# Editing a nanobody against a Sporocytophaga PepSY-like protein

The target is a beta-lactamase-inhibitor-like PepSY-like domain-containing protein from Sporocytophaga.

Target sequence: MKKIIICALVMTAFACNKNLDPAQVPDPVINAFYSDFPTDVKVKWEEKKNKQYEANFEYRGQLREVLYDSSGTVVKVDS

Starting nanobody, numbered sequentially along the chain: QVQLVESGGGLVQPGGSLRLSCAASGFTPLIDTMAWFRQAPGKEREGVSWLNLGDGSTTYVDSVKDRFTISRHNANNTVYLQMNMLKPEDTAIYYCAAYYFGDTDLGESDAAYWGQGTQVTVSS

Predicted complex (target, then binder):
């Protein structure tokens, strides 16, 4: 039986995102992130469609979002 | 890793012109803005001009407006600074900088990458 994340649609629409433990993020993605950003940055990882991974973190006082593919290549940047 | 290499500095007479180049390699979508900074002897490094790589918008400090032009060569990841009507007070080491995430008010401490600098000397 596959585990399915079910969103409740009773009151407000919530984005159904998978928050990942860093250990579940592919090594190439983790390595790419910390080659660009300080190792002490607190990062919340999310799995996105098509085996993409979004880093959510604070950088220079602002919340940043960077989307990687599974090889560690930056796909999209939302600042 | 992004690497920035400046060139084009030299000695020029007041009123003269120079064109600086910043060749960038290893570019990533993280780089949104390129800039020129300068450091005159005994002074702190200061911003000169900024170019947003997405929309092409440019910003200049007041002291160089109408004299300096920042631009890019789309085919080869090179950013230029055309400096006209040079004054002795433009004498400085000029640095290329690159930023993750474009913002207004991009300062020295915000840059992700720096070049080695190129000397510009305007003789009096």
């Amino acid at each position: 039986m596959k585990k399915i994340i079910i969103c409740a649609l009773v009151m407000t629409a919530f984005a159904c995102n998978k928050n990942l433990d860093p250990a579940q993020v592919p090594d190439p993605v983790i390595n790419a992130f910390y080659s660009d950003f300080p190792t002490d940055v607190k990062v919340k990882w999310e799995e996105k469609k098509n085996k993409q991974y979004e880093a959510n973190f604070e950088y220079r006082g602002q919340l940043r979002e960077v989307l990687y593919d599974s090889s560690g290549t930056v796909v999209k940047v939302d600042s | 890793q992004v690497q920035l290499v400046e060139s084009g500095g030299g000695l020029v007479q007041p009123g003269g012109s120079l064109r600086l180049s910043c060749a960038a390699s290893g570019f990533t979508p993280l780089i949104d803005t390129m800039a020129w900074f300068r450091q005159a002897p005994g002074k702190e490094r200061e911003g000169v001009s900024w170019l947003n790589l997405g929309d092409g918008s440019t910003t200049y400090v007041d002291s160089v407006k109408d004299r300096f032009t920042i631009s890019r060569h789309n085919a080869n990841n090179t950013v230029y600074l055309q400096m006209n009507m040079l004054k002795p007070e433009d004498t400085a080491i000029y640095y290329c900088a690159a930023y993750y995430f474009g913002d207004t008010d991009l300062g020295e401490s915000d840059a992700a990458y720096w070049g080695q600098g190129t000397q510009v000397t305007v003789s009096s």

All structures and binding outcomes here are computed predictions, and none has been measured.

## CDR3 and the target's strands

What is predicted to happen to binding when the nanobody carries Phe101Glu?

Result: Binding is predicted to deteriorate sharply. In the starting design, our first reference, Phe101 of the CDR3 loop lies against the target's Arg64, Val66, Val77 and Ser79. The glutamate mutant cannot be placed reliably on the target. A carboxylate might seem a good partner for Arg64, but it is probably a poor substitute for a ring covering the valines.

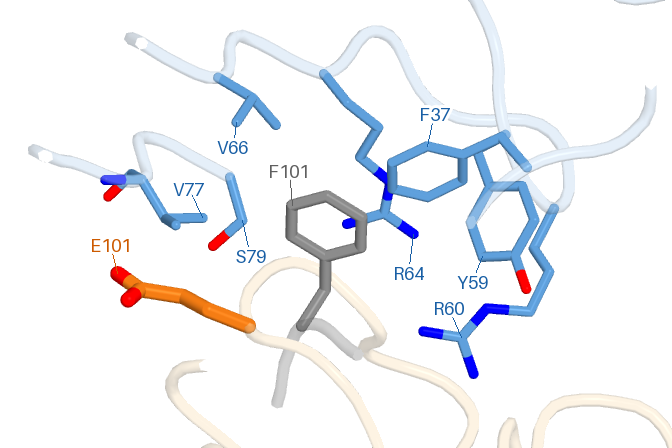
Phe101Glu laid onto the reference pose near target Arg64, Val66 and Val77, with the old side chain gray, the new one orange and target residues blue. Each close-up shows one of several predicted models, with close polar atoms joined by dashes; some don't hold up in repeat predictions, and the text doesn't count them.

## CDR1 at position 32

Does Asp32Glu give the binder better predicted affinity than the reference has?

Result: Yes, predicted affinity is better. The edit lengthens a CDR1 side chain by one methylene and keeps its charge. Neither residue makes a lasting contact with the target, so the contacts do not explain the gain. Asp32Glu is carried forward, and this mutant becomes the reference.

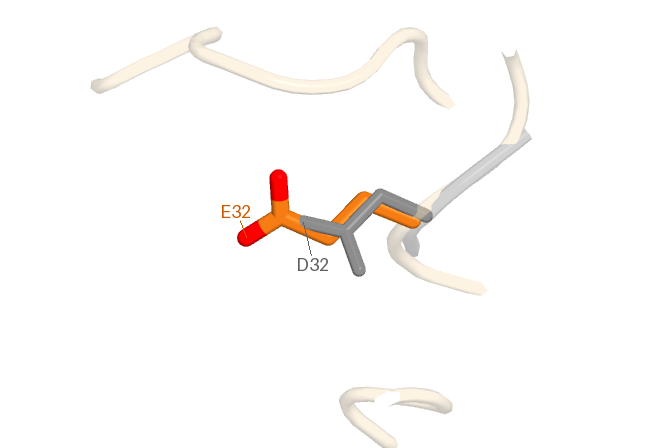
Asp32Glu, with no target residue near enough to draw.

## CDR3 around target Arg60 and Arg64

Could Asp110Asn improve the binder's modelled affinity?

Result: No, modelled affinity is about steady. The binder's Asp110 rests against target Arg60, forming a salt bridge and a backbone hydrogen bond with it. Asparagine, similar in shape but neutral, gives up only the salt bridge there, which suggests that the charge is dispensable. Elsewhere, binder Tyr100 gains a hydrogen bond to target Asp36 and loses contact with Tyr59. The reference keeps Asp110.

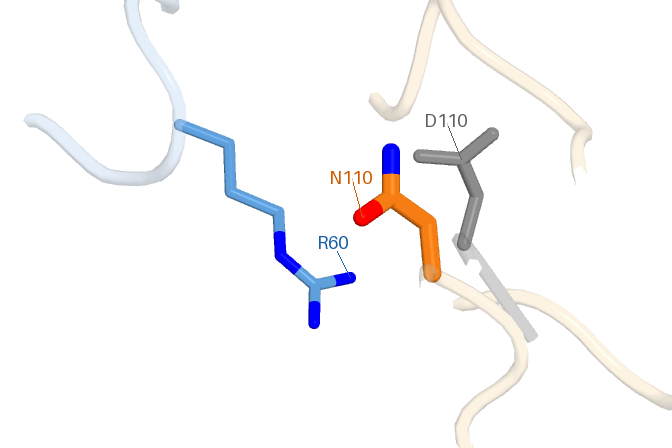
Asp110Asn beside target Arg60.

Is Asp110Arg expected to make the binder stickier?

Result: No, it is expected to be less sticky. Arginine keeps the backbone hydrogen bond to target Arg60 but loses both the packing and the salt bridge. Since neutral asparagine is tolerated, the likely trouble is the lost packing or the meeting of two positive charges.

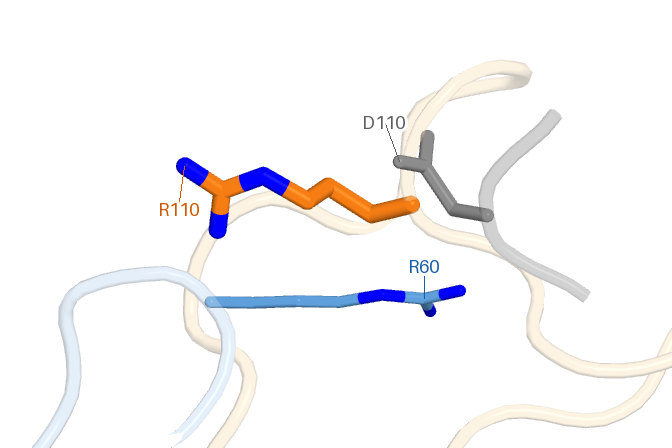
Asp110Arg beside target Arg60.

Put plainly, does Asp103Val help or harm predicted binding?

Result: It harms predicted binding badly. The binder's Asp103 forms a salt bridge with Arg64 on a target strand. Valine is branched and nonpolar, with no way to pair with that charge, and the mutant has no convincing bound arrangement.

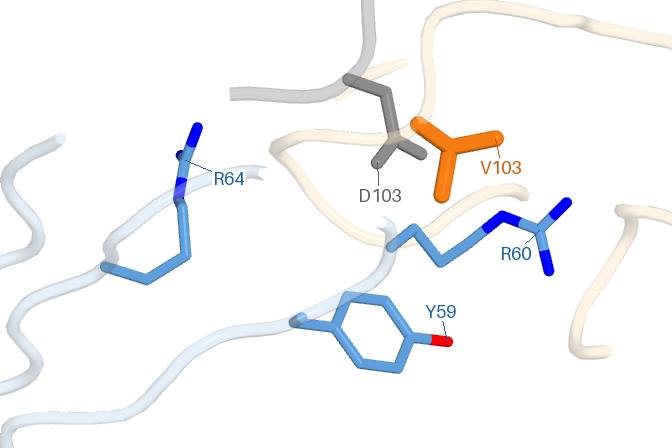
Asp103Val with target Tyr59, Arg60 and Arg64.

Does Phe101Asn weaken the modelled interaction?

Result: Yes, the modelled interaction weakens greatly. In this reference, binder Phe101 contacts target Arg64, Val66, Val77, Asp78 and Ser79, with a backbone hydrogen bond to Arg64. With asparagine, the binder's placement becomes uncertain. A neutral polar residue fares poorly just as glutamate does, pointing to the missing ring as the shared problem.

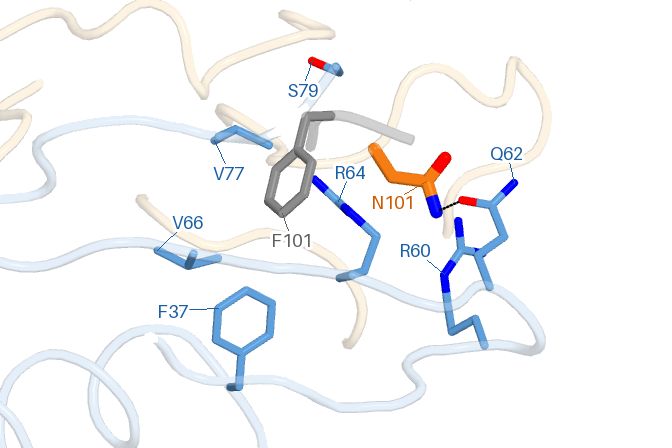
Phe101Asn near target Arg64, Val66, Val77 and Ser79.

How does computed binding respond when the binder carries Asp103Tyr?

Result: Computed binding deteriorates steeply. Tyrosine puts a large, neutral ring where aspartate pairs with target Arg64, and no dependable complex emerges. Its hydroxyl can form hydrogen bonds, but that apparently does not make up for a compact carboxylate.

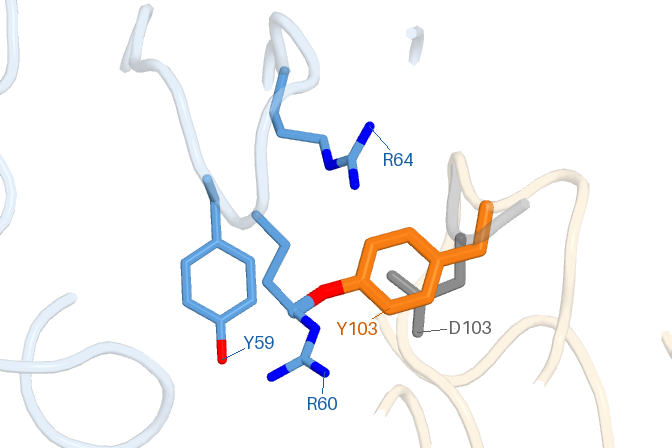
Asp103Tyr with target Tyr59, Arg60 and Arg64.

Does Gly102Thr offer better predicted affinity than the reference?

Result: No, predicted affinity is poorer. Binder Gly102 only grazes target Gln62, Arg64 and Ser79, and threonine just brushes Arg64. Its neighbour Phe101, however, gains contact with target Phe37 and Tyr59 while losing Asp78 and the backbone hydrogen bond to Arg64. Glycine allows backbone angles that threonine resists, so the cost may lie in the loop's shape.

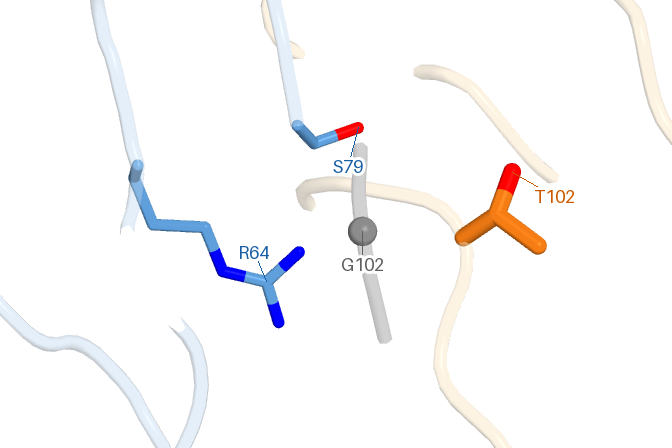
Gly102Thr near target Arg64 and Ser79.

## CDR1 beside target Phe37

Is Leu30Thr predicted to improve the binder's affinity?

Result: No, predicted affinity drops a long way. Leu30 in CDR1 nestles against target Asp36, Phe37, Val66 and Val74, a mostly hydrophobic patch. The threonine mutant has no well-defined position on the target. Shorter and more polar, threonine probably covers this patch poorly.

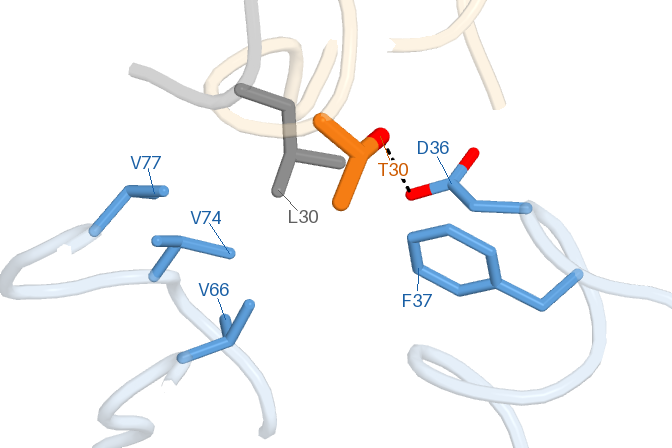
Leu30Thr among target Asp36, Phe37, Val66, Val74 and Val77.

## Along the CDR3 loop

Does Glu108Pro make the modelled binder stickier?

Result: Yes, it is predicted to be much stickier. Neither residue holds a steady contact with the target, but other parts of CDR3 adjust. Binder Tyr100 gains a backbone hydrogen bond to target Arg60, and its bond to Asp36 moves from that residue's backbone to its side chain. Binder Phe101 picks up target Phe37, giving up Asp78 and the backbone hydrogen bond to Arg64.

Proline restricts the backbone, so it may hold the loop in a shape that suits the target. Glu108Pro joins Asp32Glu in the new reference.

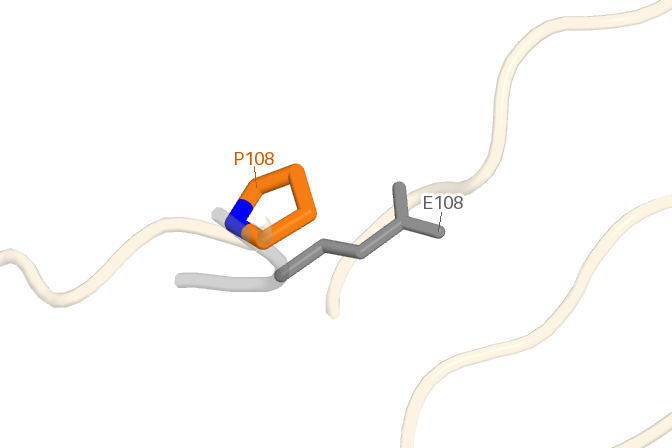
Glu108Pro, with no target residue near enough to draw.

In plain terms, is Asp110Ser expected to help or harm binding?

Result: It is expected to do considerable harm. Binder Asp110 now leans on target Arg60 without a salt bridge, and the smaller serine hardly reaches it. Binder Leu106 also loses contact with Arg60, Tyr100 loses its backbone hydrogen bond there, and Phe101 leaves target Tyr59. Position 110 may help organize the loop around this arginine.

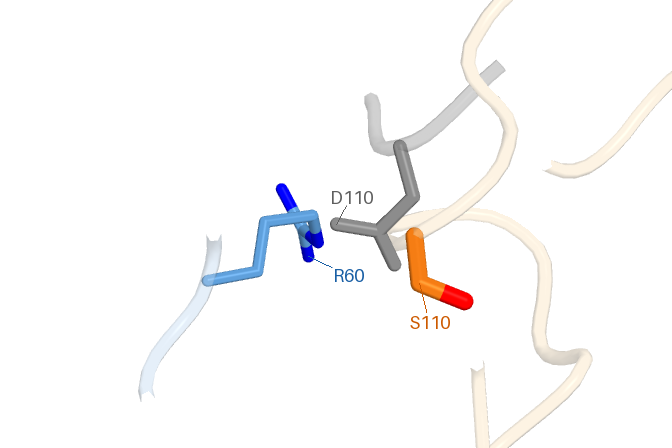
Asp110Ser beside target Arg60.

Does Asp103Thr weaken the predicted interaction?

Result: Yes, the predicted interaction is far weaker. In the current reference, binder Asp103 forms salt bridges with both Arg60 and Arg64 of the target. Threonine is similar in size and polar, yet the mutant yields no trustworthy bound structure. A hydroxyl seems unable to stand in for the charge.

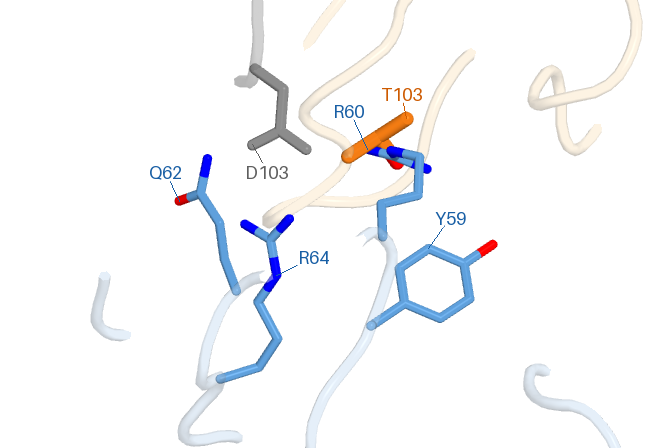
Asp103Thr laid onto the reference pose near target Arg60, Gln62 and Arg64.

What becomes of modelled binding with Phe101Arg?

Result: Modelled binding deteriorates severely. The binder's ring now sits against target Phe37, Tyr59, Arg64, Val66 and Val77, whereas the arginine mutant cannot be positioned with confidence. The edit probably sacrifices hydrophobic packing while bringing a positive charge close to Arg64.

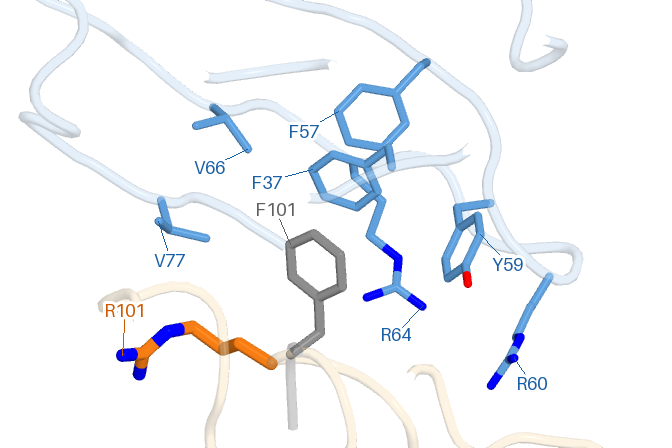
Phe101Arg among target Phe37, Tyr59, Arg64, Val66 and Val77.

Does Phe101Tyr give better computed affinity than the reference has?

Result: No, computed affinity is far poorer. Tyrosine keeps target Arg64, Val66 and Val77 but trades Phe37 and Tyr59 for Asp78 and Ser79. It adds a hydrogen bond to the backbone of target Glu65 and a backbone hydrogen bond to Arg64, while binder Tyr100 and Leu106 lose their hold on target Arg60. The extra hydroxyl appears to draw the ring away from its aromatic partners, and the new polar contacts do not compensate.

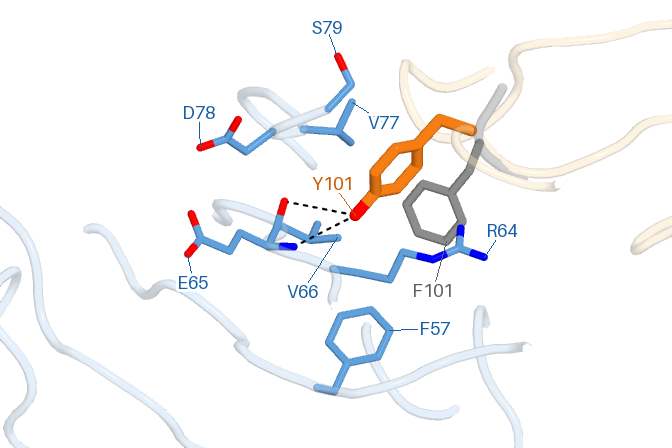
Phe101Tyr near target Arg64, Glu65, Val66, Val77, Asp78 and Ser79.

Could Asp110Trp improve the binder's predicted affinity?

Result: No, predicted affinity drops sharply. Aspartate fits against target Arg60, but with tryptophan no reliable binding geometry is found. The indole may simply be too bulky. Of the replacements tried here, only asparagine, the closest in shape to aspartate, holds level with its reference.

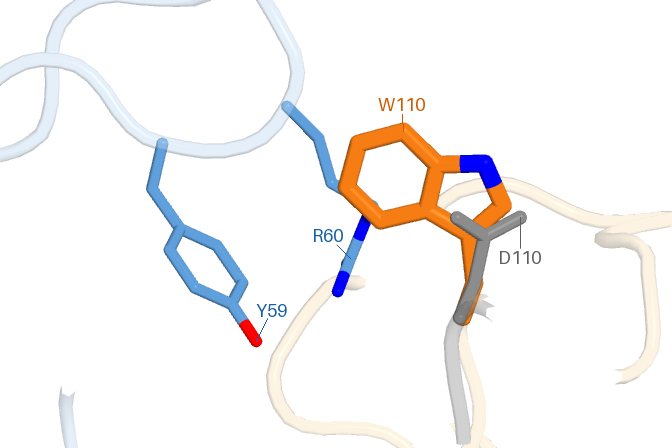
Asp110Trp laid onto the reference pose beside target Tyr59 and Arg60.

Is the binder expected to be stickier with Asp103Asn?

Result: No, it is expected to be much less sticky. Asparagine nearly matches aspartate's shape but cannot form its salt bridges to target Arg60 and Arg64, and the modelled complex becomes uncertain. The same swap is tolerated at binder position 110 in an earlier reference, so charge seems to matter much more at 103.

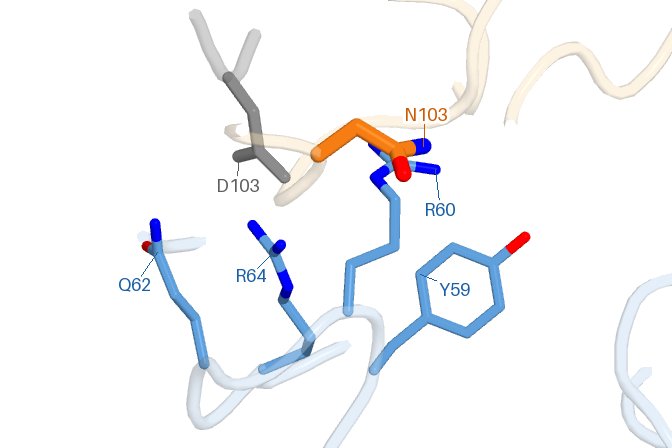
Asp103Asn laid onto the reference pose near target Arg60, Gln62 and Arg64.

## The target's hydrophobic patch and arginine pair

Simply put, does Leu30Val help or harm computed binding?

Result: It harms computed binding. Binder Leu30 reaches target Asp36, Phe37, Val66, Val74 and Val77 in this reference, and valine lets go of Val74 and Val77. Unlike threonine, it still gives a defined complex. Together, the two mutants suggest that this position needs both a nonpolar surface and enough reach.

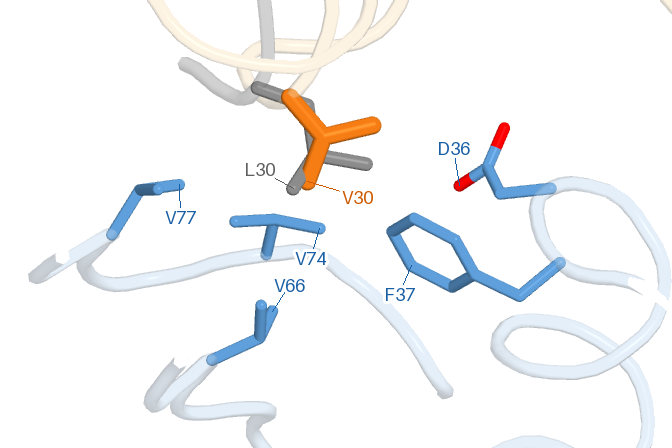
Leu30Val among target Asp36, Phe37, Val66, Val74 and Val77.

Does Asp103Glu weaken the modelled interaction?

Result: Yes, the modelled interaction weakens greatly, even though glutamate keeps the salt bridges to target Arg60 and Arg64. Binder Phe101 loses target Phe37 and Tyr59, and binder Tyr100 loses its backbone hydrogen bond to Arg60. New hydrogen bonds, including one from binder Gln1 to the backbone of target Ser35, do not offset the change. The longer side chain probably displaces the loop to keep its charge paired.

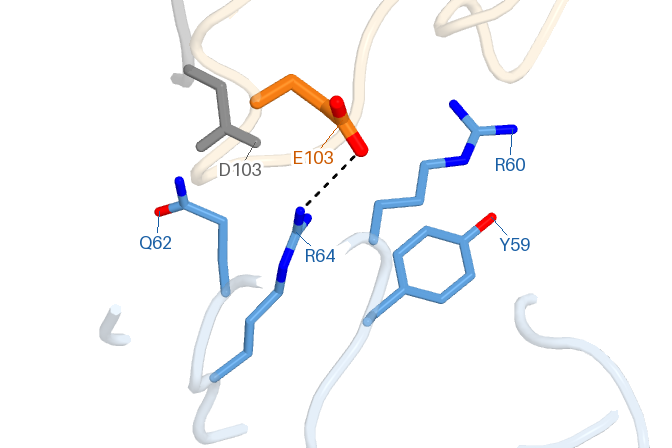
Asp103Glu with target Tyr59, Arg60, Gln62 and Arg64.

## The whole interface

The best design carries Asp32Glu/Glu108Pro. It is predicted to bind far better than the starting nanobody, although confidence in its modelled interface is only moderate.

Final sequence: QVQLVESGGGLVQPGGSLRLSCAASGFTPLIETMAWFRQAPGKEREGVSWLNLGDGSTTYVDSVKDRFTISRHNANNTVYLQMNMLKPEDTAIYYCAAYYFGDTDLGPSDAAYWGQGTQVTVSS

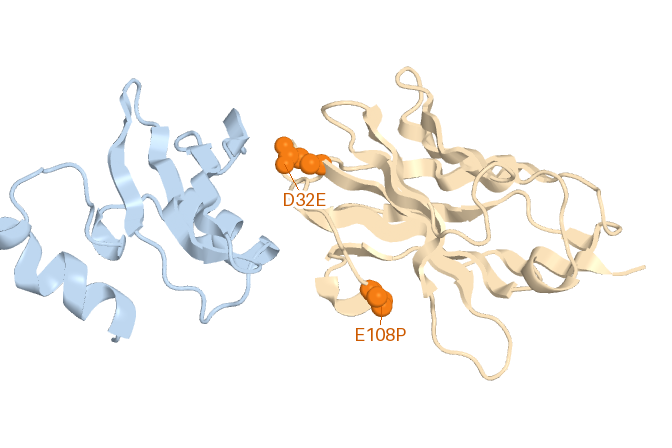
The final complex, with the target pale blue, the binder pale orange and the Asp32Glu/Glu108Pro side chains as orange spheres.

The predictions favor a binder that covers the target's hydrophobic surface around Phe37, Val66 and Val77. That means a nonpolar side chain with leucine's reach at binder position 30, and phenylalanine at 101. Binder Tyr100 also contacts target Asp36, Phe37, Tyr59 and Arg60, while binder Pro29 meets Val74 and Leu106 meets Arg60, though no edit tests these positions.

At the target's Arg60 and Arg64, the predictions favor aspartate at binder position 103, apparently for both its charge and its length, and a residue of aspartate's shape at 110. In supporting roles they prefer glycine at 102, proline at 108 and glutamate at 32, the last two without any steady target contact.

The changes they disfavor are shortening Leu30, adding polarity or charge at 101, neutralizing or lengthening Asp103, and putting a smaller, much bulkier or positive side chain at 110.